Side-chain swaps in a nanobody against a sulfurtransferase

The starting design is a 116-residue nanobody that sits against a helix and the adjoining loop of its target, a sulfurtransferase annotated as a predicted redox protein and regulator of disulfide-bond formation.

Target sequence: MDFQKEVDARGLNCPLPILRTKKALADMASGEVLKVLATDPGATRDFQAFAKQTGNELLSHAEVDKVFVFYMKRR

Starting nanobody: QLQLVESGGGLVQAGGSLRLSCTASGSVSLMGWFRQGPGKEREFVAVIDLSDGDTYYVDSVKGRFTISRDNAKNTLYLQMNSLKSEDTAVYYCAADRPGEYRLNYWGKGTRVTVSS

The two are predicted to dock like this:
């Protein structure tokens, strides 16, 4: 999937992946896509809640080799 | 060195309330609470981003716990209402310095025991 920015939050525990994601999205234009990497076991739940709470869209997520990959669309 | 001192822990009955405090010795931009229950890994509870006032909570405490800060005292609070036995844990204050976006500074913890 095409993306305009990437945040590497591997090795960070909740809540840092969502906070860094929040800061990155604030600098992005509406409709742009952010790729986020995370290893926190709770990351999927956190990002789903973050999308619902903020209105940014979680386009997709997957786990590859214990690394979660999220694609978020800036609202 | 940024130092964090927690207080306010204790024994409380289920359904009760307790307020924890954490005083920071220097400038911080992110402060939060974590907890570790018996035989469990440390888990996130709540955080406040002091740059904009945004707060985040783990789902299990939403609507029951409130994180806040007294800017004049450089003190973080966690108001815990409707306490449950599963809230029993050692509660740790954590923080970063401005610009770091890491929670590298931790207090010694304060114990909360919720009895039924």
């Amino acid at each position: 999937m095409d993306f305009q920015k990437e945040v590497d939050a591997r090795g960070l525990n909740c809540p840092l992946p969502i906070l860094r994601t929040k800061k990155a999205l604030a600098d992005m234009a509406s409709g742009e896509v952010l790729k986020v990497l995370a290893t926190d076991p709770g990351a999927t739940r956190d990002f789903q809640a973050f999308a619902k709470q903020t209105g940014n869209e979680l386009l997709s997520h997957a786990e590859v080799d214990k690394v979660f990959v999220f694609y978020m669309k800036r609202r | 060195q940024l130092q964090l001192v927690e207080s306010g822990g204790g024994l409380v009955q289920a359904g009760g309330s307790l307020r924890l405090s954490c005083t920071a010795s220097g400038s911080v931009s992110l402060m939060g609470w974590f907890r570790q229950g018996p035989g469990k890994e440390r888990e996130f509870v709540a955080v406040i981003d002091l740059s904009d006032g945004d707060t985040y909570y783990v789902d299990s405490v939403k609507g029951r716990f409130t994180i806040s800060r007294d800017n004049a005292k450089n003190t973080l609070y966690l108001q815990m209402n409707s306490l449950k036995s599963e809230d029993t844990a050692v509660y740790y204050c954590a923080a970063d310095r401005p610009g770091e976006y890491r929670l590298n500074y931790w207090g010694k913890g304060t114990r909360v025991t919720v009895s039924s």

Every structure and every effect on binding here is a judgement drawn from computer modelling, with nothing measured. Residues are numbered sequentially along each chain, without an antibody numbering scheme.

The binder's Leu30, Phe34, Phe44, Val47 and Leu103 cover a nonpolar patch formed by the target's Cys14, Pro15, Leu16 and Leu19. Binder Asp49, Asp52 and Asp54 form salt bridges with target Lys22, and Asp49 also reaches Lys23. Binder Tyr56 rests on target Leu19, Lys22 and Phe50, while binder Tyr101 and Arg102 lie beside target Arg20.

1. Q: Is L30F+D54K predicted to strengthen or weaken the complex with the target? A: Neither, to any notable degree. Binder Leu30 rests on target Leu19 and binder Asp54 pairs with target Lys22, whereas neither Phe30 nor Lys54 finds a lasting partner. The nanobody shifts, and its Val47 leaves target Leu19. The contacts do not explain why these losses cost so little. The starting design remains the current lead.

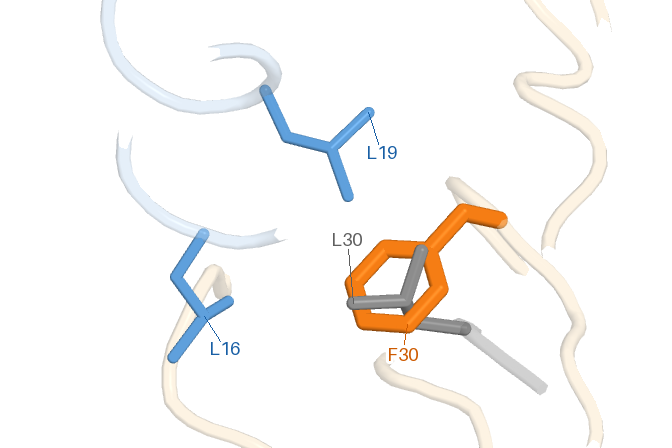
L30F beside target Leu16 and Leu19, with the old side chain gray, the new one orange and target residues blue. Each close-up shows one of several predicted models, with close polar atoms joined by dashes; the discussion ignores those that don't recur across predictions.

2. Q: In the computational model, does D49Y tighten or loosen the complex? A: It loosens it. Binder Asp49 bridges to target Lys22 and Lys23, and with tyrosine there the nanobody cannot be placed reliably. A large neutral ring is probably a poor substitute for a compact negative charge beside these lysines.

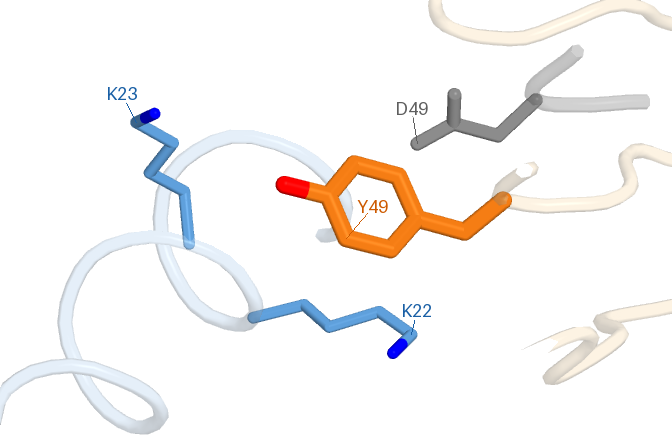
D49Y beside target Lys22 and Lys23.

3. Q: Does the Y56N+L103M variant retain less predicted affinity than the current lead? A: Yes, it retains less. Binder Tyr56 lies against target Leu19, Lys22 and Phe50, and binder Leu103 against target Leu16. The variant's position is too uncertain to assign new contacts. Asparagine offers much less nonpolar surface than tyrosine, and methionine is more flexible than leucine, so either swap could contribute.

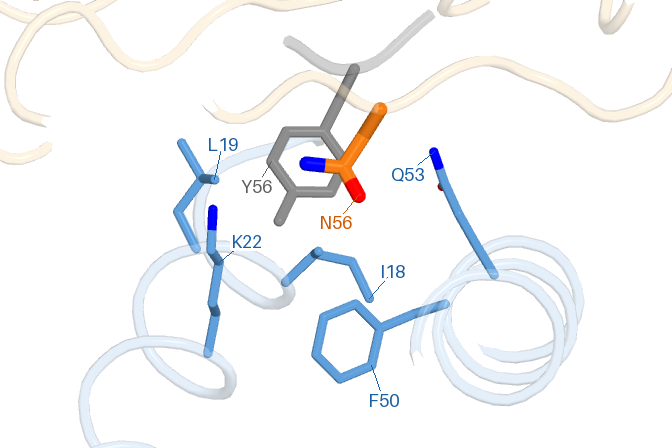
Y56N among target Ile18, Leu19, Lys22, Phe50 and Gln53.

4. Q: Does S51D+E100D reduce the binder's computed affinity? A: Yes, it reduces it. Binder Ser51 hydrogen-bonds to target Lys23, and binder Glu100 only grazes target Arg20. Aspartates might seem well suited to these positive neighbours, yet the variant has no dependable placement, leaving the cause and each swap's share unresolved.

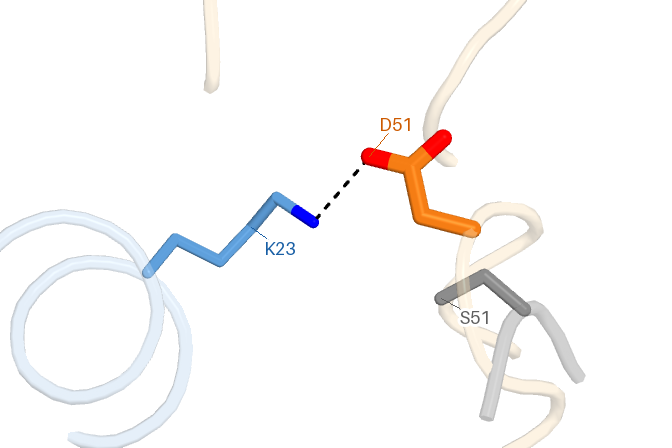
S51D beside target Lys23.

5. Q: What does S51E+Y101R do to predicted binding? A: It strengthens it. Binder Glu51 gives up serine's hydrogen bond to target Lys23 and has no consistent partner. Where binder Tyr101 packs and hydrogen-bonds with target Arg20 and Lys23, Arg101 lies on target Leu12, though near Arg20's like charge. Binder Tyr57 and Lys62 now reach target Gln53, and binder Arg102 leaves Arg20 to bond with the backbone of target Gly11. This wider grip may outweigh the salt bridges that binder Asp49 and Asp52 lose with target Lys22. Both swaps enter the current lead, with neither credited alone.

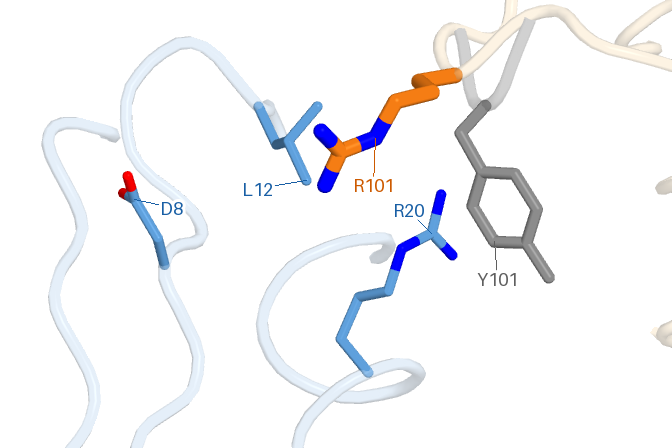
Y101R near target Asp8, Leu12 and Arg20, with the old binder overlaid on the new pose.

6. Q: Does R101M strengthen or weaken the modelled complex? A: It weakens it. Binder Met101 trades arginine's contact with target Leu12 for packing on Leu19 and Arg20 and a backbone hydrogen bond to Arg20. The nanobody shifts, gaining salt bridges to the target lysines on balance, but its Tyr56 comes off target Ile18 and Phe50. Extra charge pairs apparently do not make up for the lost packing.

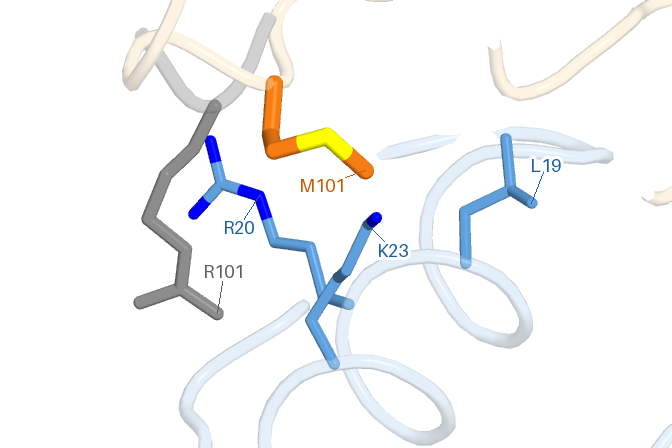
R101M near target Leu19, Arg20 and Lys23, with the old binder overlaid on the new pose.

7. Q: In the model, does D54P tighten or loosen the complex? A: It loosens it greatly. In the current lead, binder Asp54 leans on target Lys22 and forms salt bridges with both Lys22 and Lys23. The proline variant yields no trustworthy arrangement. Proline removes the charge and restricts the backbone, so it may also distort this acidic binder loop.

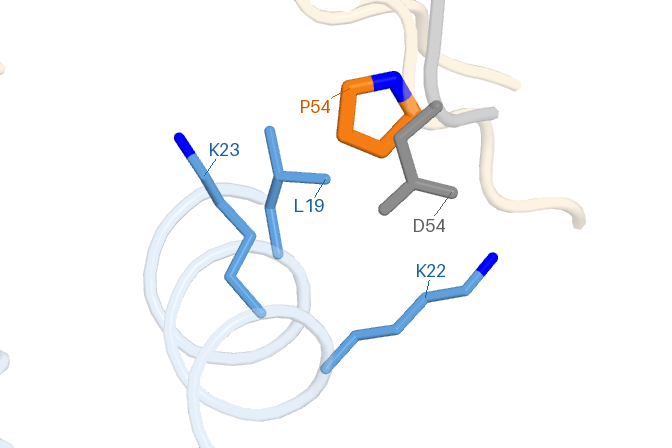
D54P beside target Leu19, Lys22 and Lys23.

8. Q: Is the R102W variant expected to retain less affinity than the current lead? A: Yes, it retains less. Binder Arg102 touches target Gly11 and hydrogen-bonds to its backbone. Trp102 instead bonds to the backbone of target Cys14 and lies over Pro15 and Leu16. The added nonpolar contact seems worth less than a polar hold around Gly11.

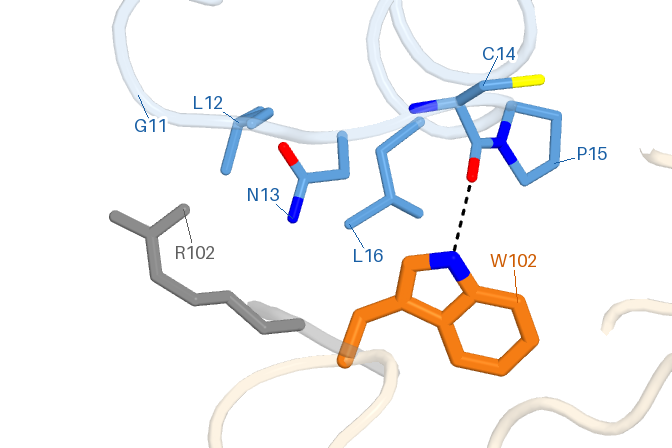
R102W along the target stretch from Gly11 to Leu16.

9. Q: Does R102N reduce the binder's predicted affinity? A: No, it raises it. Binder Asn102 keeps the hydrogen bond to the backbone of target Gly11, adds one to the backbone of Asn13 and nestles against Leu12. A short amide can both donate and accept hydrogen bonds, which plausibly suits an exposed loop backbone. R102N joins the current lead.

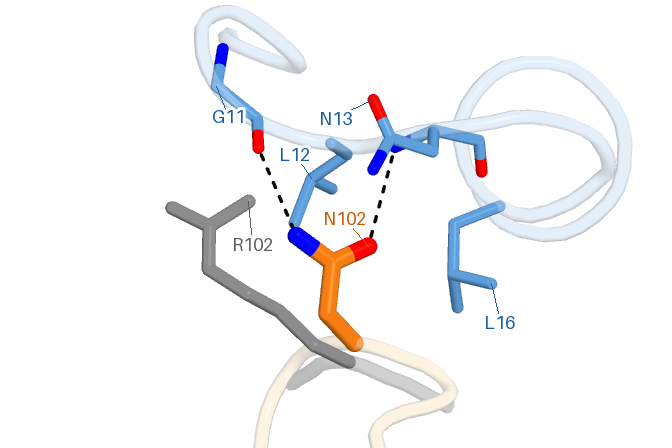
R102N beside target Gly11, Leu12, Asn13 and Leu16.

10. Q: What does D54G do to modelled binding? A: It weakens it. Binder Asp54 pairs with target Lys22 and Lys23, while glycine, lacking a side chain, keeps no stable contact. Together with the proline result, this suggests that the charge matters in the present pose, although the starting design tolerates lysine here alongside L30F.

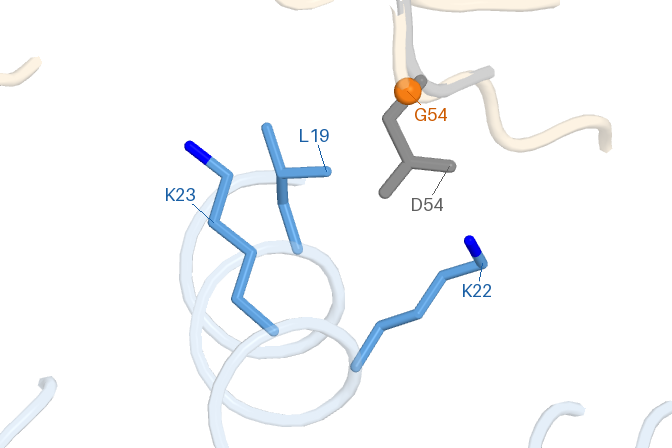
D54G beside target Leu19, Lys22 and Lys23.

11. Q: Is R101W predicted to strengthen or weaken the complex? A: It weakens it. Binder Trp101 spreads over target Leu16, Leu19, Arg20 and Lys23, giving up arginine's contact with Leu12. Binder Asp49 gains packing on target Lys23, but binder Asn102 loses both Leu12 and its bond to the Asn13 backbone. As with methionine, favouring the target's helix over its loop appears to be a poor trade.

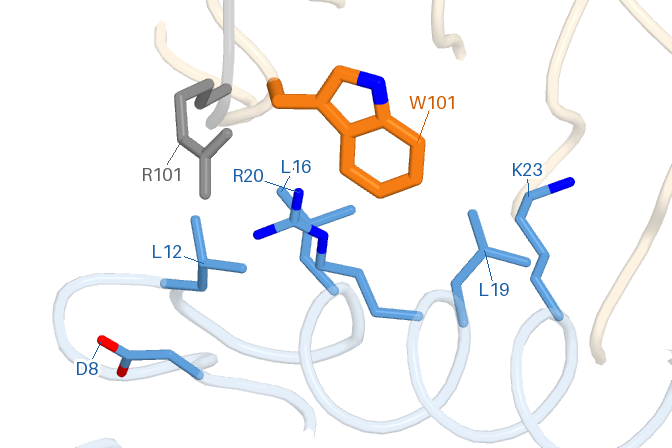
R101W among target Asp8, Leu12, Leu16, Leu19, Arg20 and Lys23.

12. Q: Does D49W tighten or loosen the computed complex? A: It loosens it sharply. Binder Trp49 presses on target Leu19, Lys22 and Lys23, but aspartate's salt bridge to Lys23 is gone. Nearby packing is reshuffled: binder Phe34 replaces Val47 on target Pro15, binder Tyr56 gains target Leu19, and binder Leu30 loses target Leu16. Both aromatic swaps at position 49 suggest that bulk cannot stand in for the small acid.

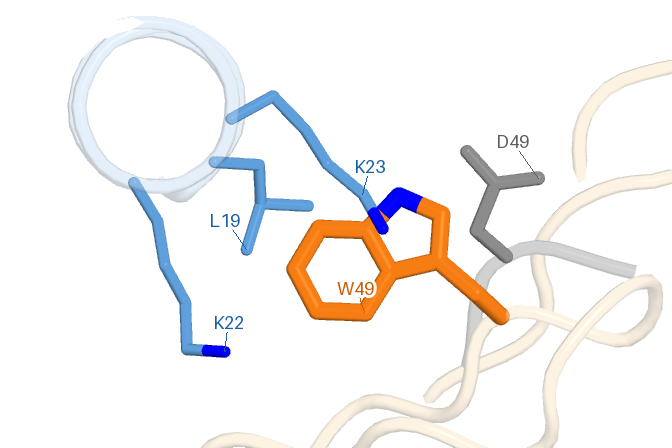
D49W beside target Leu19, Lys22 and Lys23.

13. Q: Does the L30V variant retain less computed affinity than the current lead? A: No, it holds more. Binder Leu30 sits against target Leu16 and Leu19, which the shorter valine only brushes. Binder Asp49 gains packing on target Lys23, while binder Asp59 loses a hydrogen bond to target Gln53. A smaller residue may let its neighbours settle, but the contacts give no clear explanation. L30V is carried forward.

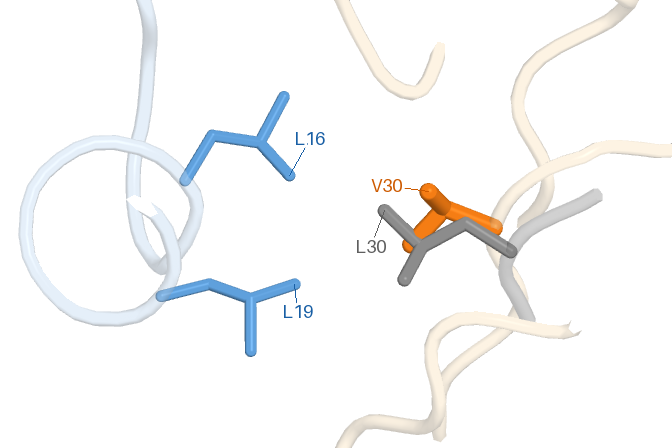
L30V beside target Leu16 and Leu19.

14. Q: Does N102R reduce the binder's expected affinity? A: Yes, it reduces it. The restored binder arginine still bonds to the backbone of target Gly11 and touches Asn13, but lacks asparagine's bond to the Asn13 backbone and its packing on Leu12. Binder Val30, Phe34 and Leu103 gain contacts with target Leu16, Cys14 and Asn13 respectively, apparently too little to replace the amide's close fit.

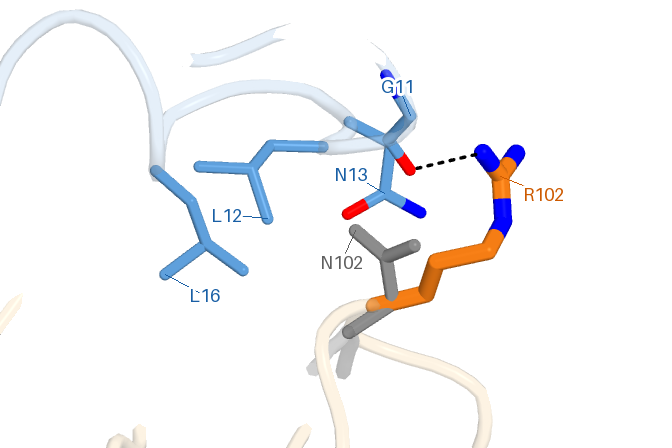
N102R beside target Gly11, Leu12, Asn13 and Leu16.

15. Q: What does Y56Q do to predicted binding? A: It weakens it greatly. Binder Tyr56 lies against target Ile18, Phe50 and Gln53. Glutamine keeps Ile18 and hydrogen-bonds to Gln53, but loses Phe50. Binder Tyr57 and Lys62 lose their hydrogen bonds to Gln53, and binder Arg101 its bond to the backbone of target Arg10. New bonds from binder Thr55 to target Lys22 and binder Asp59 to Gln53 do not compensate, suggesting that the ring helps seat the wider interface.

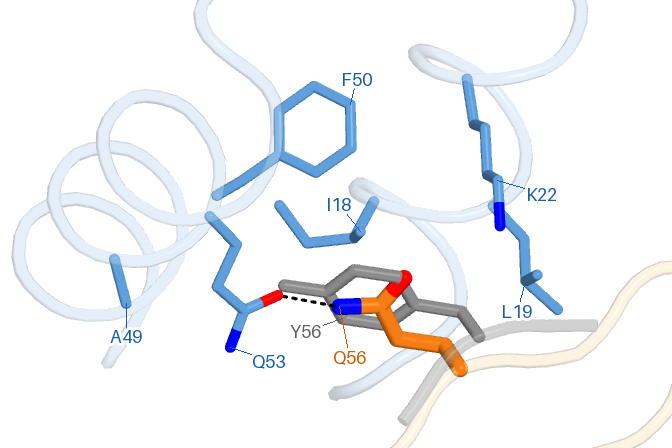
Y56Q among target Ile18, Leu19, Lys22, Ala49, Phe50 and Gln53.

16. Q: Does Y56E+R101V strengthen or weaken the modelled complex? A: It weakens it by a wide margin. Binder Glu56 touches target Ile18 and Lys22 and forms a salt bridge with the latter, but gives up tyrosine's packing on Phe50 and Gln53. Binder Val101 merely skims target Leu12 and Leu16, without arginine's bond to the Arg10 backbone. Binder Thr55 again gains a bond to Lys22 as binder Tyr57 loses its bond to Gln53. Either swap could account for much of the decline.

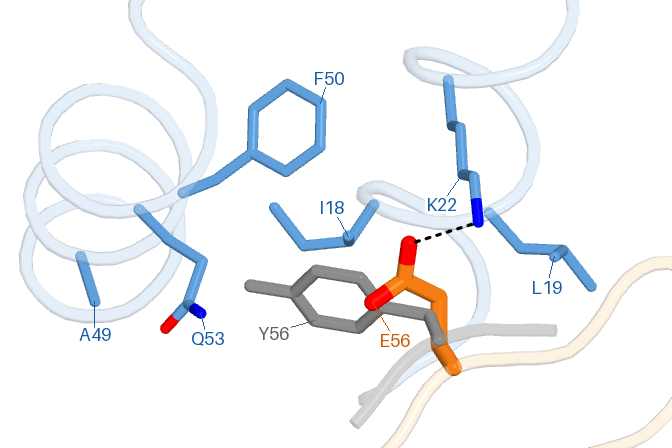
Y56E among target Ile18, Leu19, Lys22, Ala49, Phe50 and Gln53.

The best design overall is variant 13, which carries L30V+S51E+Y101R+R102N. Its predicted binding is far better than the starting design's, and its interface is modelled with confidence.

Final nanobody: QLQLVESGGGLVQAGGSLRLSCTASGSVSVMGWFRQGPGKEREFVAVIDLEDGDTYYVDSVKGRFTISRDNAKNTLYLQMNSLKSEDTAVYYCAADRPGERNLNYWGKGTRVTVSS

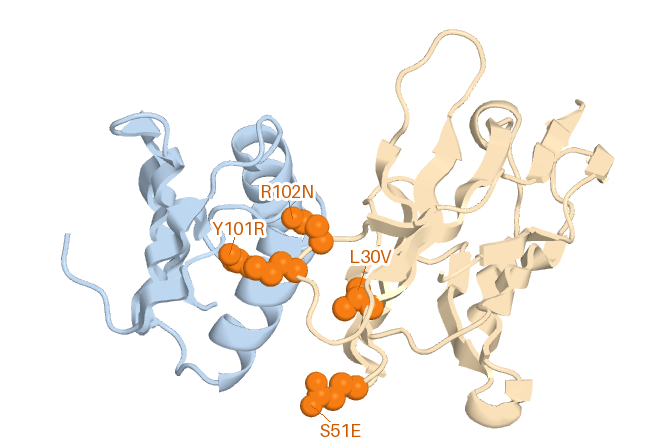
The final complex, with the target pale blue, the binder pale orange and the side chains changed by L30V+S51E+Y101R+R102N as orange spheres.

For this target, the predictions favor small acids facing Lys22 and Lys23, supplied by binder Asp49, Asp52 and Asp54. They favor an aromatic ring at binder position 56 against target Ile18, Phe50 and Gln53, with binder Tyr57 and Lys62 hydrogen-bonding to Gln53. Along the target loop from Arg10 to Asn13, they favor side chains that bond to backbone: a long arginine at binder position 101 and a short asparagine at 102. Binder Phe44 and Val47, never varied here, cover target Cys14, Pro15 and Leu19, while valine does better than leucine at binder position 30.

The predictions argue against aromatic bulk at binder position 49, proline or glycine at 54, trading the ring at 56 for a smaller polar group, and large nonpolar residues at 101 or 102, even when these touch more of the target.